Minibinder design against an Emticicia LytR/AlgR family response regulator

Target sequence, possibly a single domain of this transcription factor: MKTIENIHVGSRTYVPPETIVMIQSDANYSLIYLVNGQKFIVSTCLKILEKRFAVINSFARVHKSFLVNLDYFKSYQEGHFLLENDLICIVSRRKFKRLREDNRVNLLND

Starting binder, 65 residues: SLAEEIRRRFEERFPGVESPDLQYFLEALERGASREELERELAALPSEVRDLVLEVIAEYRRENQ

Backbone model:
């Protein structure tokens, strides 16, 4: 029960969710950022991807443009998450506070 | 070749980004797949990638008249 099935992220593309750091919406496509440094472009919108990843507790829609895997969260600074691979995404102070209150983020600042 | 030009233009437009659907299209193109198969693969592309492919095809046809 430690392995989650690959998630459908495109027409014929399935990705192990534990390999994803974040998904960014950009106009008419989504960019999927993997922990190994790979980036994929897919046509599936972030609204649909959010629903598909809803079964995975570590994923959170933190901004209209960002769905992040909180297992890769490192720190919060002035409206942004710093994630694995130096990835950065926008997270409002209100959203961050909510995530902290729900014990969804580690508060270690190293 | 047309496939090579599409790959070059894709990397230029989307540096360091992979497109699995584009790879399927290019493999079909290189294999000489039917028009029907190529149209299906083209339709499966993200819209911005599809627009790029169509632009390159049009340019390639003009340069090879």

The site centred on the target strand from Gln38 to Val42, with nearby Tyr29 and Leu31 and the loop residues Ser11, Arg12, Thr13, Asn28 and Ser43. The starting binder paired with that strand through the backbone of Glu18, while its second and third helices met the loop around the target's Arg12. All structures and binding effects described here were predicted by computation rather than measured in a laboratory.

Trial 1. The E18V variant's predicted affinity stayed about level with the starting design, and the swap was not kept. In this binder loop, Val18 gave up glutamate's hydrogen bond to the target's Gln38. It retained the backbone hydrogen bonds to target Lys39 and Ile41 and the packing against Phe40, which suggested that these mattered more than the side-chain bond.

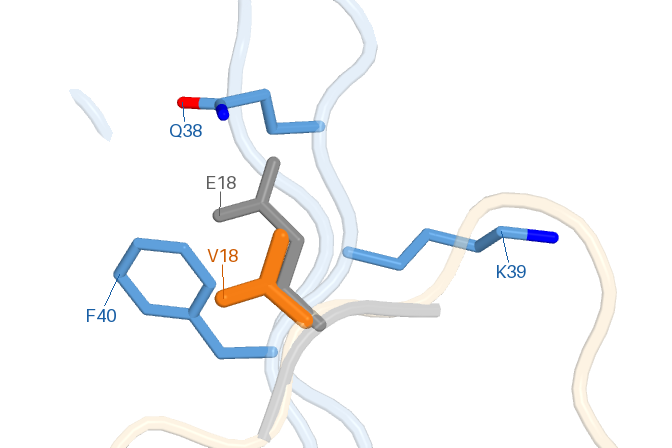
E18V near target Gln38, Lys39 and Phe40, with the old side chain in gray, the new one in orange and target residues in blue. These views use one predicted model apiece and draw its polar contacts as dashes; some don't hold up in repeat predictions, and the text doesn't count them.

Trial 2. Against the best design so far, V49D likely lost on binding. Val49, in the binder's fourth helix, had only grazed the target's Ile41, and with aspartate there the complex could not be modelled with confidence. A charge beside a hydrophobic surface may have been costly, or the helix may have suffered, but no reliable contacts were available to tell.

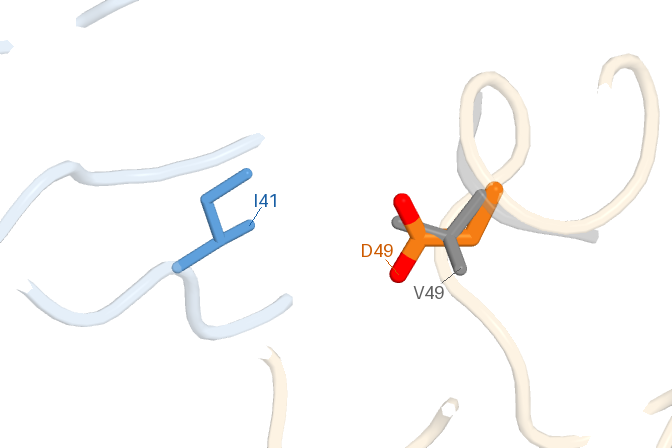
V49D shown with the target's Ile41.

Trial 3. The P46V swap was predicted to boost affinity and was carried forward. Pro46, in the loop before the binder's fourth helix, had rested on target Val42 and Ser43. Valine kept Ser43 and lay against Tyr29 and Ile41 in place of Val42. Its compact, branched hydrocarbon side chain appeared to suit this largely hydrophobic patch.

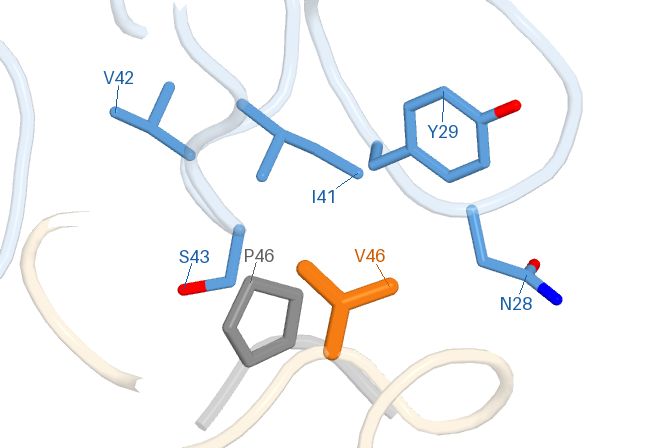
P46V among target Asn28, Tyr29, Ile41, Val42 and Ser43.

Trial 4. The V46F variant showed poorer predicted binding than the best design so far. Phenylalanine still met target Tyr29 and Ser43 but lost Ile41, perhaps because the ring was too bulky to sit where valine had. Elsewhere, binder Phe14 settled onto target Ile41 and binder Asp21 formed a salt bridge with target Arg12, without making up the difference. Val46 stayed.

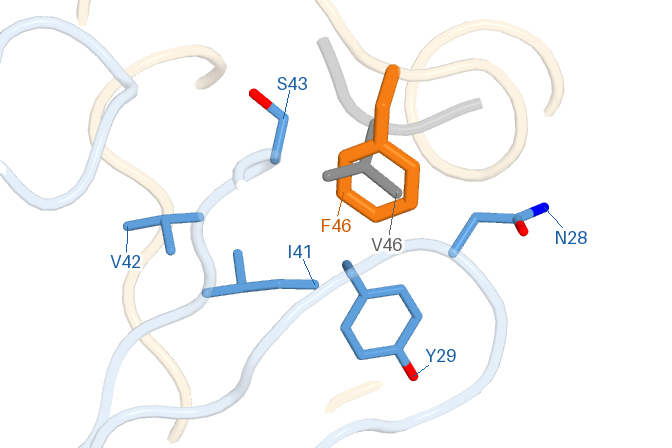
V46F with target Asn28, Tyr29, Ile41, Val42 and Ser43.

Trial 5. With E41Y, the binder was expected to bind the target less readily. Glu41, in its third helix, had formed a salt bridge with the target's Arg12, whereas the neutral tyrosine hardly reached that residue. Losing the charge pair was the likely cost, even though binder Val46 picked up target Val42.

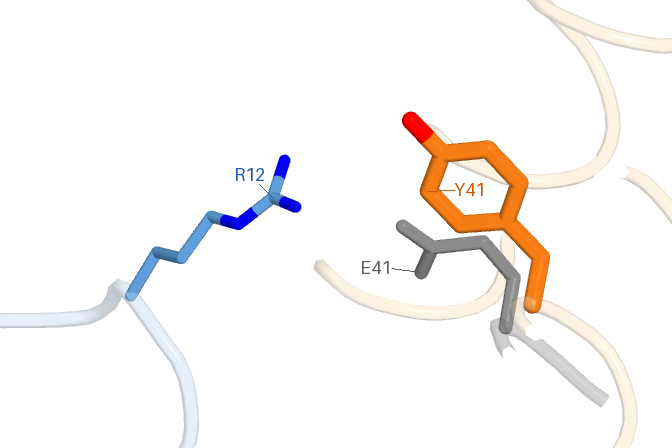
E41Y beside the target's Arg12.

Trial 6. When the binder took on E48F, its modelled engagement with the target was impaired. Both glutamate and phenylalanine at this fourth-helix position leaned on the target's Tyr29, so the ring brought no new partner. Binder Val46 meanwhile lost contact with target Ile41, suggesting that the larger residue had disturbed the neighbouring fit.

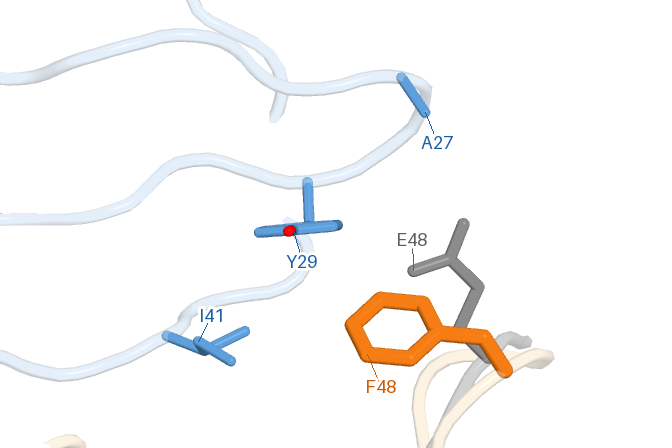
E48F near target Ala27, Tyr29 and Ile41.

Trial 7. With S19Y and E48R together, affinity probably sank below that of the best design so far. Tyr19, in the binder's strand-pairing loop, pressed on target Ile41, which serine had only brushed, while Arg48 largely gave up glutamate's contact with target Tyr29. Binder Phe14 gained target Ile41 and binder Tyr24 hydrogen-bonded to the backbone of target Ser11, but binder Val46 lost Ile41. Neither swap could be blamed individually.

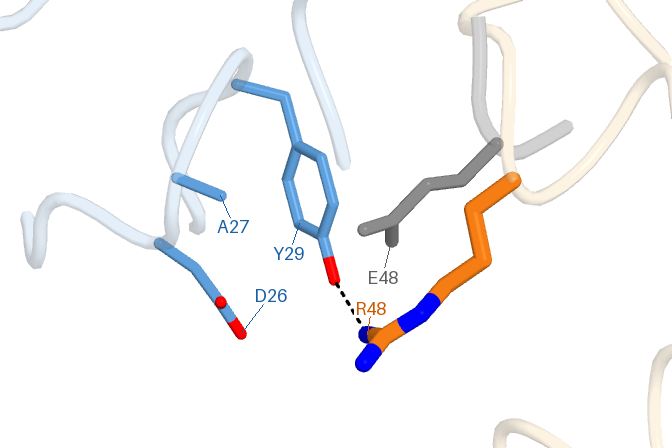
E48R near target Asp26, Ala27 and Tyr29.

Trial 8. Against the best design so far, S47T likely tied on binding and was not adopted. Ser47, in the binder's fourth helix, had scarcely reached target Asn28, and threonine made no lasting contact. Binder Val46 gained target Val42 without evident benefit. Position 47 seemed peripheral enough to accept either small polar residue.

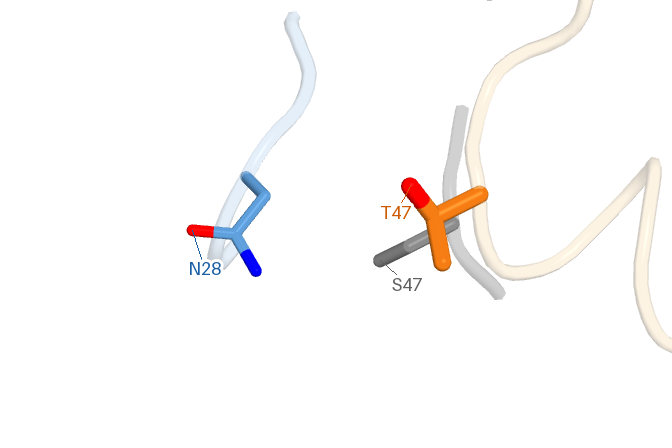
S47T shown with the target's Asn28.

Trial 9. The A44S swap left predicted affinity essentially intact, and alanine was retained. At this third-helix position, faint contact with target Ser43 gave way to equally faint contact with target Arg12. Binder Phe14 and Val46 gained packing on target Ile41 and Val42, respectively, but the small polar side chain seemed to offer little over alanine.

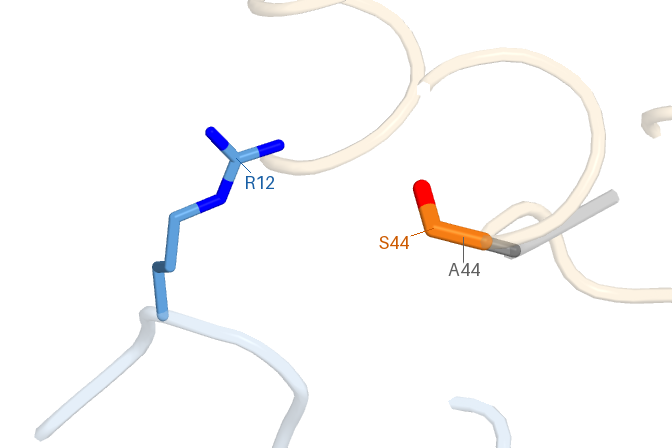
A44S beside the target's Arg12.

Trial 10. The F14V variant showed weaker computed binding. Phe14, in the loop after the binder's first helix, had lightly touched target Tyr29 and Ile41, and the shorter valine held neither. Binder Val46 also came off Ile41. The ring may therefore have helped organize this hydrophobic cluster more than its light contacts implied.

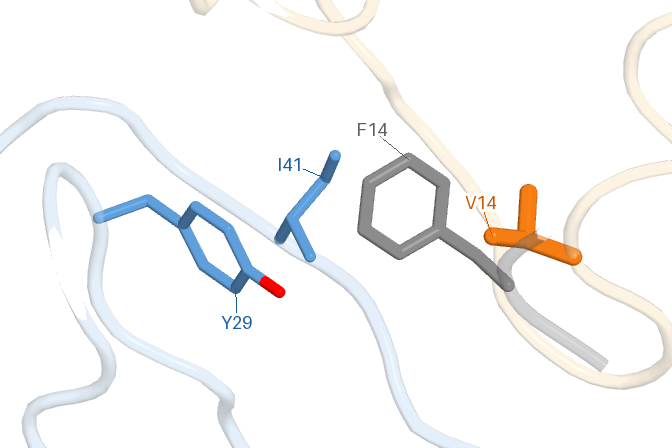
F14V with target Tyr29 and Ile41.

Trial 11. With A44L, the binder was predicted to bind more readily, and this became the best design so far. Leu44 only skimmed target Arg12, much as alanine had skimmed target Ser43. Binder Phe14 packed on target Ile41 and binder Asp21 gained a salt bridge to Arg12, but both had also appeared with V46F, so the contacts did not fully explain the gain. A longer side chain may have steadied this edge of the interface.

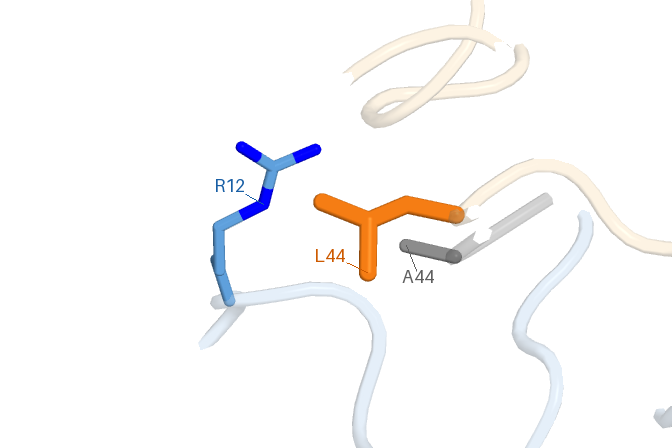
A44L beside the target's Arg12.

Trial 12. When the binder took on P20V and E55R, its predicted engagement was enhanced, and both swaps were carried forward. Val20, in the second helix, lay on target Phe40 just as proline had. Position 55, in the fourth helix, had no persistent target contact as either glutamate or arginine. The contacts offered no explanation, and the credit could not be divided between the swaps.

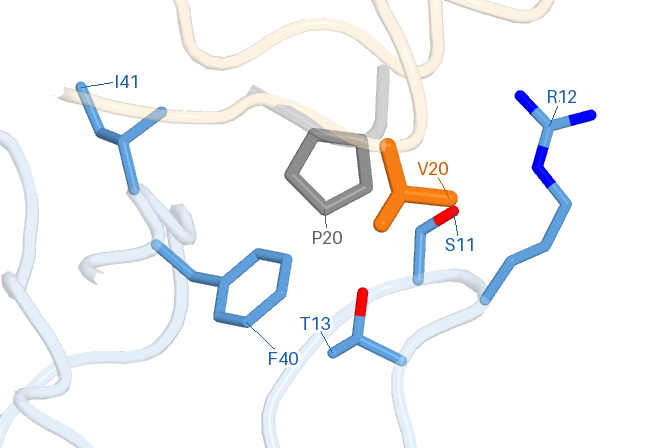
P20V among target Ser11, Arg12, Thr13, Phe40 and Ile41.

Trial 13. The S19A variant's affinity probably fell below that of the best design so far. Serine and alanine both made only glancing contact with target Ile41, leaving the loss unexplained at the interface. Serine often caps the start of a helix, so its hydroxyl may have supported the binder's turn into the second helix.

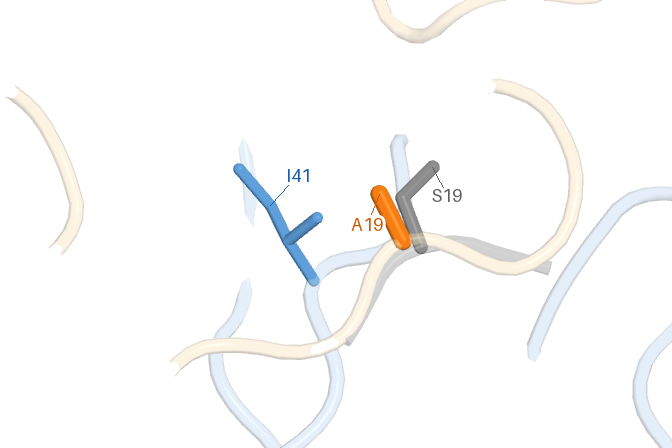
S19A shown with the target's Ile41.

Trial 14. Against the best design so far, R13Q with L44R likely drew level on binding, and neither was kept. In the binder's first helix, Gln13 lost arginine's marginal contact with target Tyr29. Leu44 had brushed target Ser11 and Arg12, whereas Arg44 packed against Arg12, bringing like charges close. Binder Val20 and Asp21 gained packing on target Arg12 and Ser11, respectively. Opposing effects could have cancelled out.

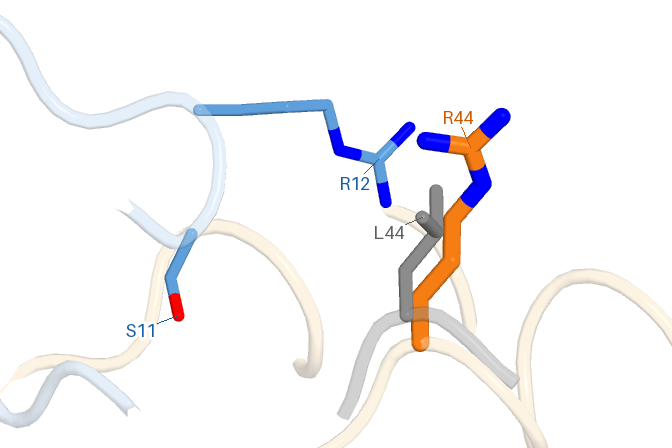
L44R near target Ser11 and Arg12.

Trial 15. The V46Q swap severely compromised predicted affinity. Binder Val46 had by then nestled against target Tyr29, Ile41, Val42 and Ser43. Glutamine kept Tyr29 and Ser43 and added a hydrogen bond to the backbone of target Asn28, but lost Ile41 and Val42. The polar bond was apparently a poor exchange for that hydrophobic packing.

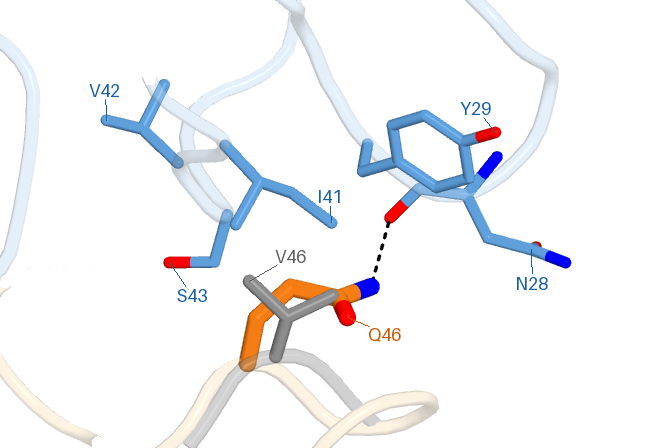
V46Q among target Asn28, Tyr29, Ile41, Val42 and Ser43.

Trial 16. The L44K variant showed roughly unchanged computed binding, so leucine stayed. Lysine replaced leucine's light contacts with target Ser11 and Arg12 by a positive charge close to Arg12. Binder Pro15 gained a backbone hydrogen bond to target Lys39, and binder Asp21 packed on target Ser11. As with arginine, the tolerance suggested that length mattered more than charge at position 44.

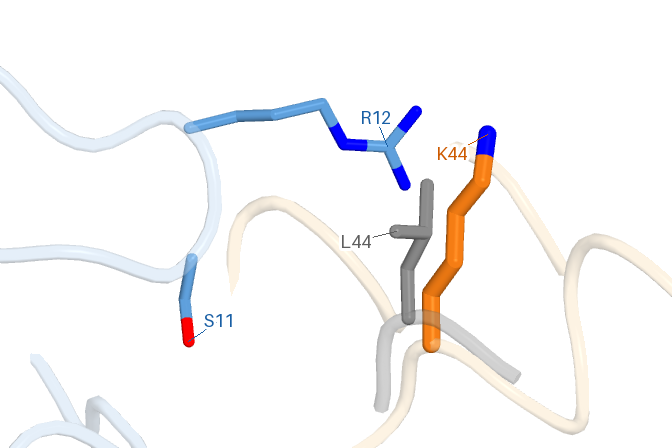
L44K near target Ser11 and Arg12.

The best design overall came from trial 12 and carried P20V, A44L, P46V and E55R. Its interface was modelled with confidence, and its predicted binding was far better than that of the starting design.

Final binder: SLAEEIRRRFEERFPGVESVDLQYFLEALERGASREELERELALLVSEVRDLVLRVIAEYRRENQ

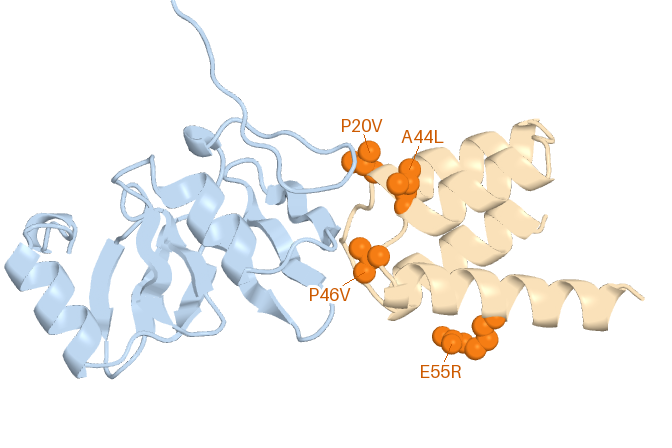
The final complex, with the target in pale blue, the binder in pale orange and side chains that differ from the start as orange spheres.

The predictions favored a binder that paired with the target's strand and covered the hydrophobic surface beside it. Binder position 18 supplied backbone hydrogen bonds to target Lys39 and Ile41 with either glutamate or valine. Binder Val17 covered target Leu31, Lys39 and Ile41, though it was never varied, and binder Val20 lay on target Phe40. Around target Tyr29 and Ile41, the preferred binder residues were a compact hydrophobic valine at 46, an aromatic ring at 14 and glutamate at 48.

At the target's Arg12, the final model paired acidic binder residues Asp21 and Glu41 with the positive charge, with binder Tyr24 packed alongside. Of those, only Glu41 was varied, and it outperformed tyrosine. Binder position 44 appeared to prefer a longer side chain, whether leucine or a basic one, and position 19 did better with serine than alanine.

The predictions argued against a bulky or polar residue at binder position 46, phenylalanine at 48, aspartate at 49, shrinking Phe14 and giving up the Glu41 salt bridge. Added contacts did not reliably help, and every variant in which position 46 lost the target's Ile41 had weaker predicted binding.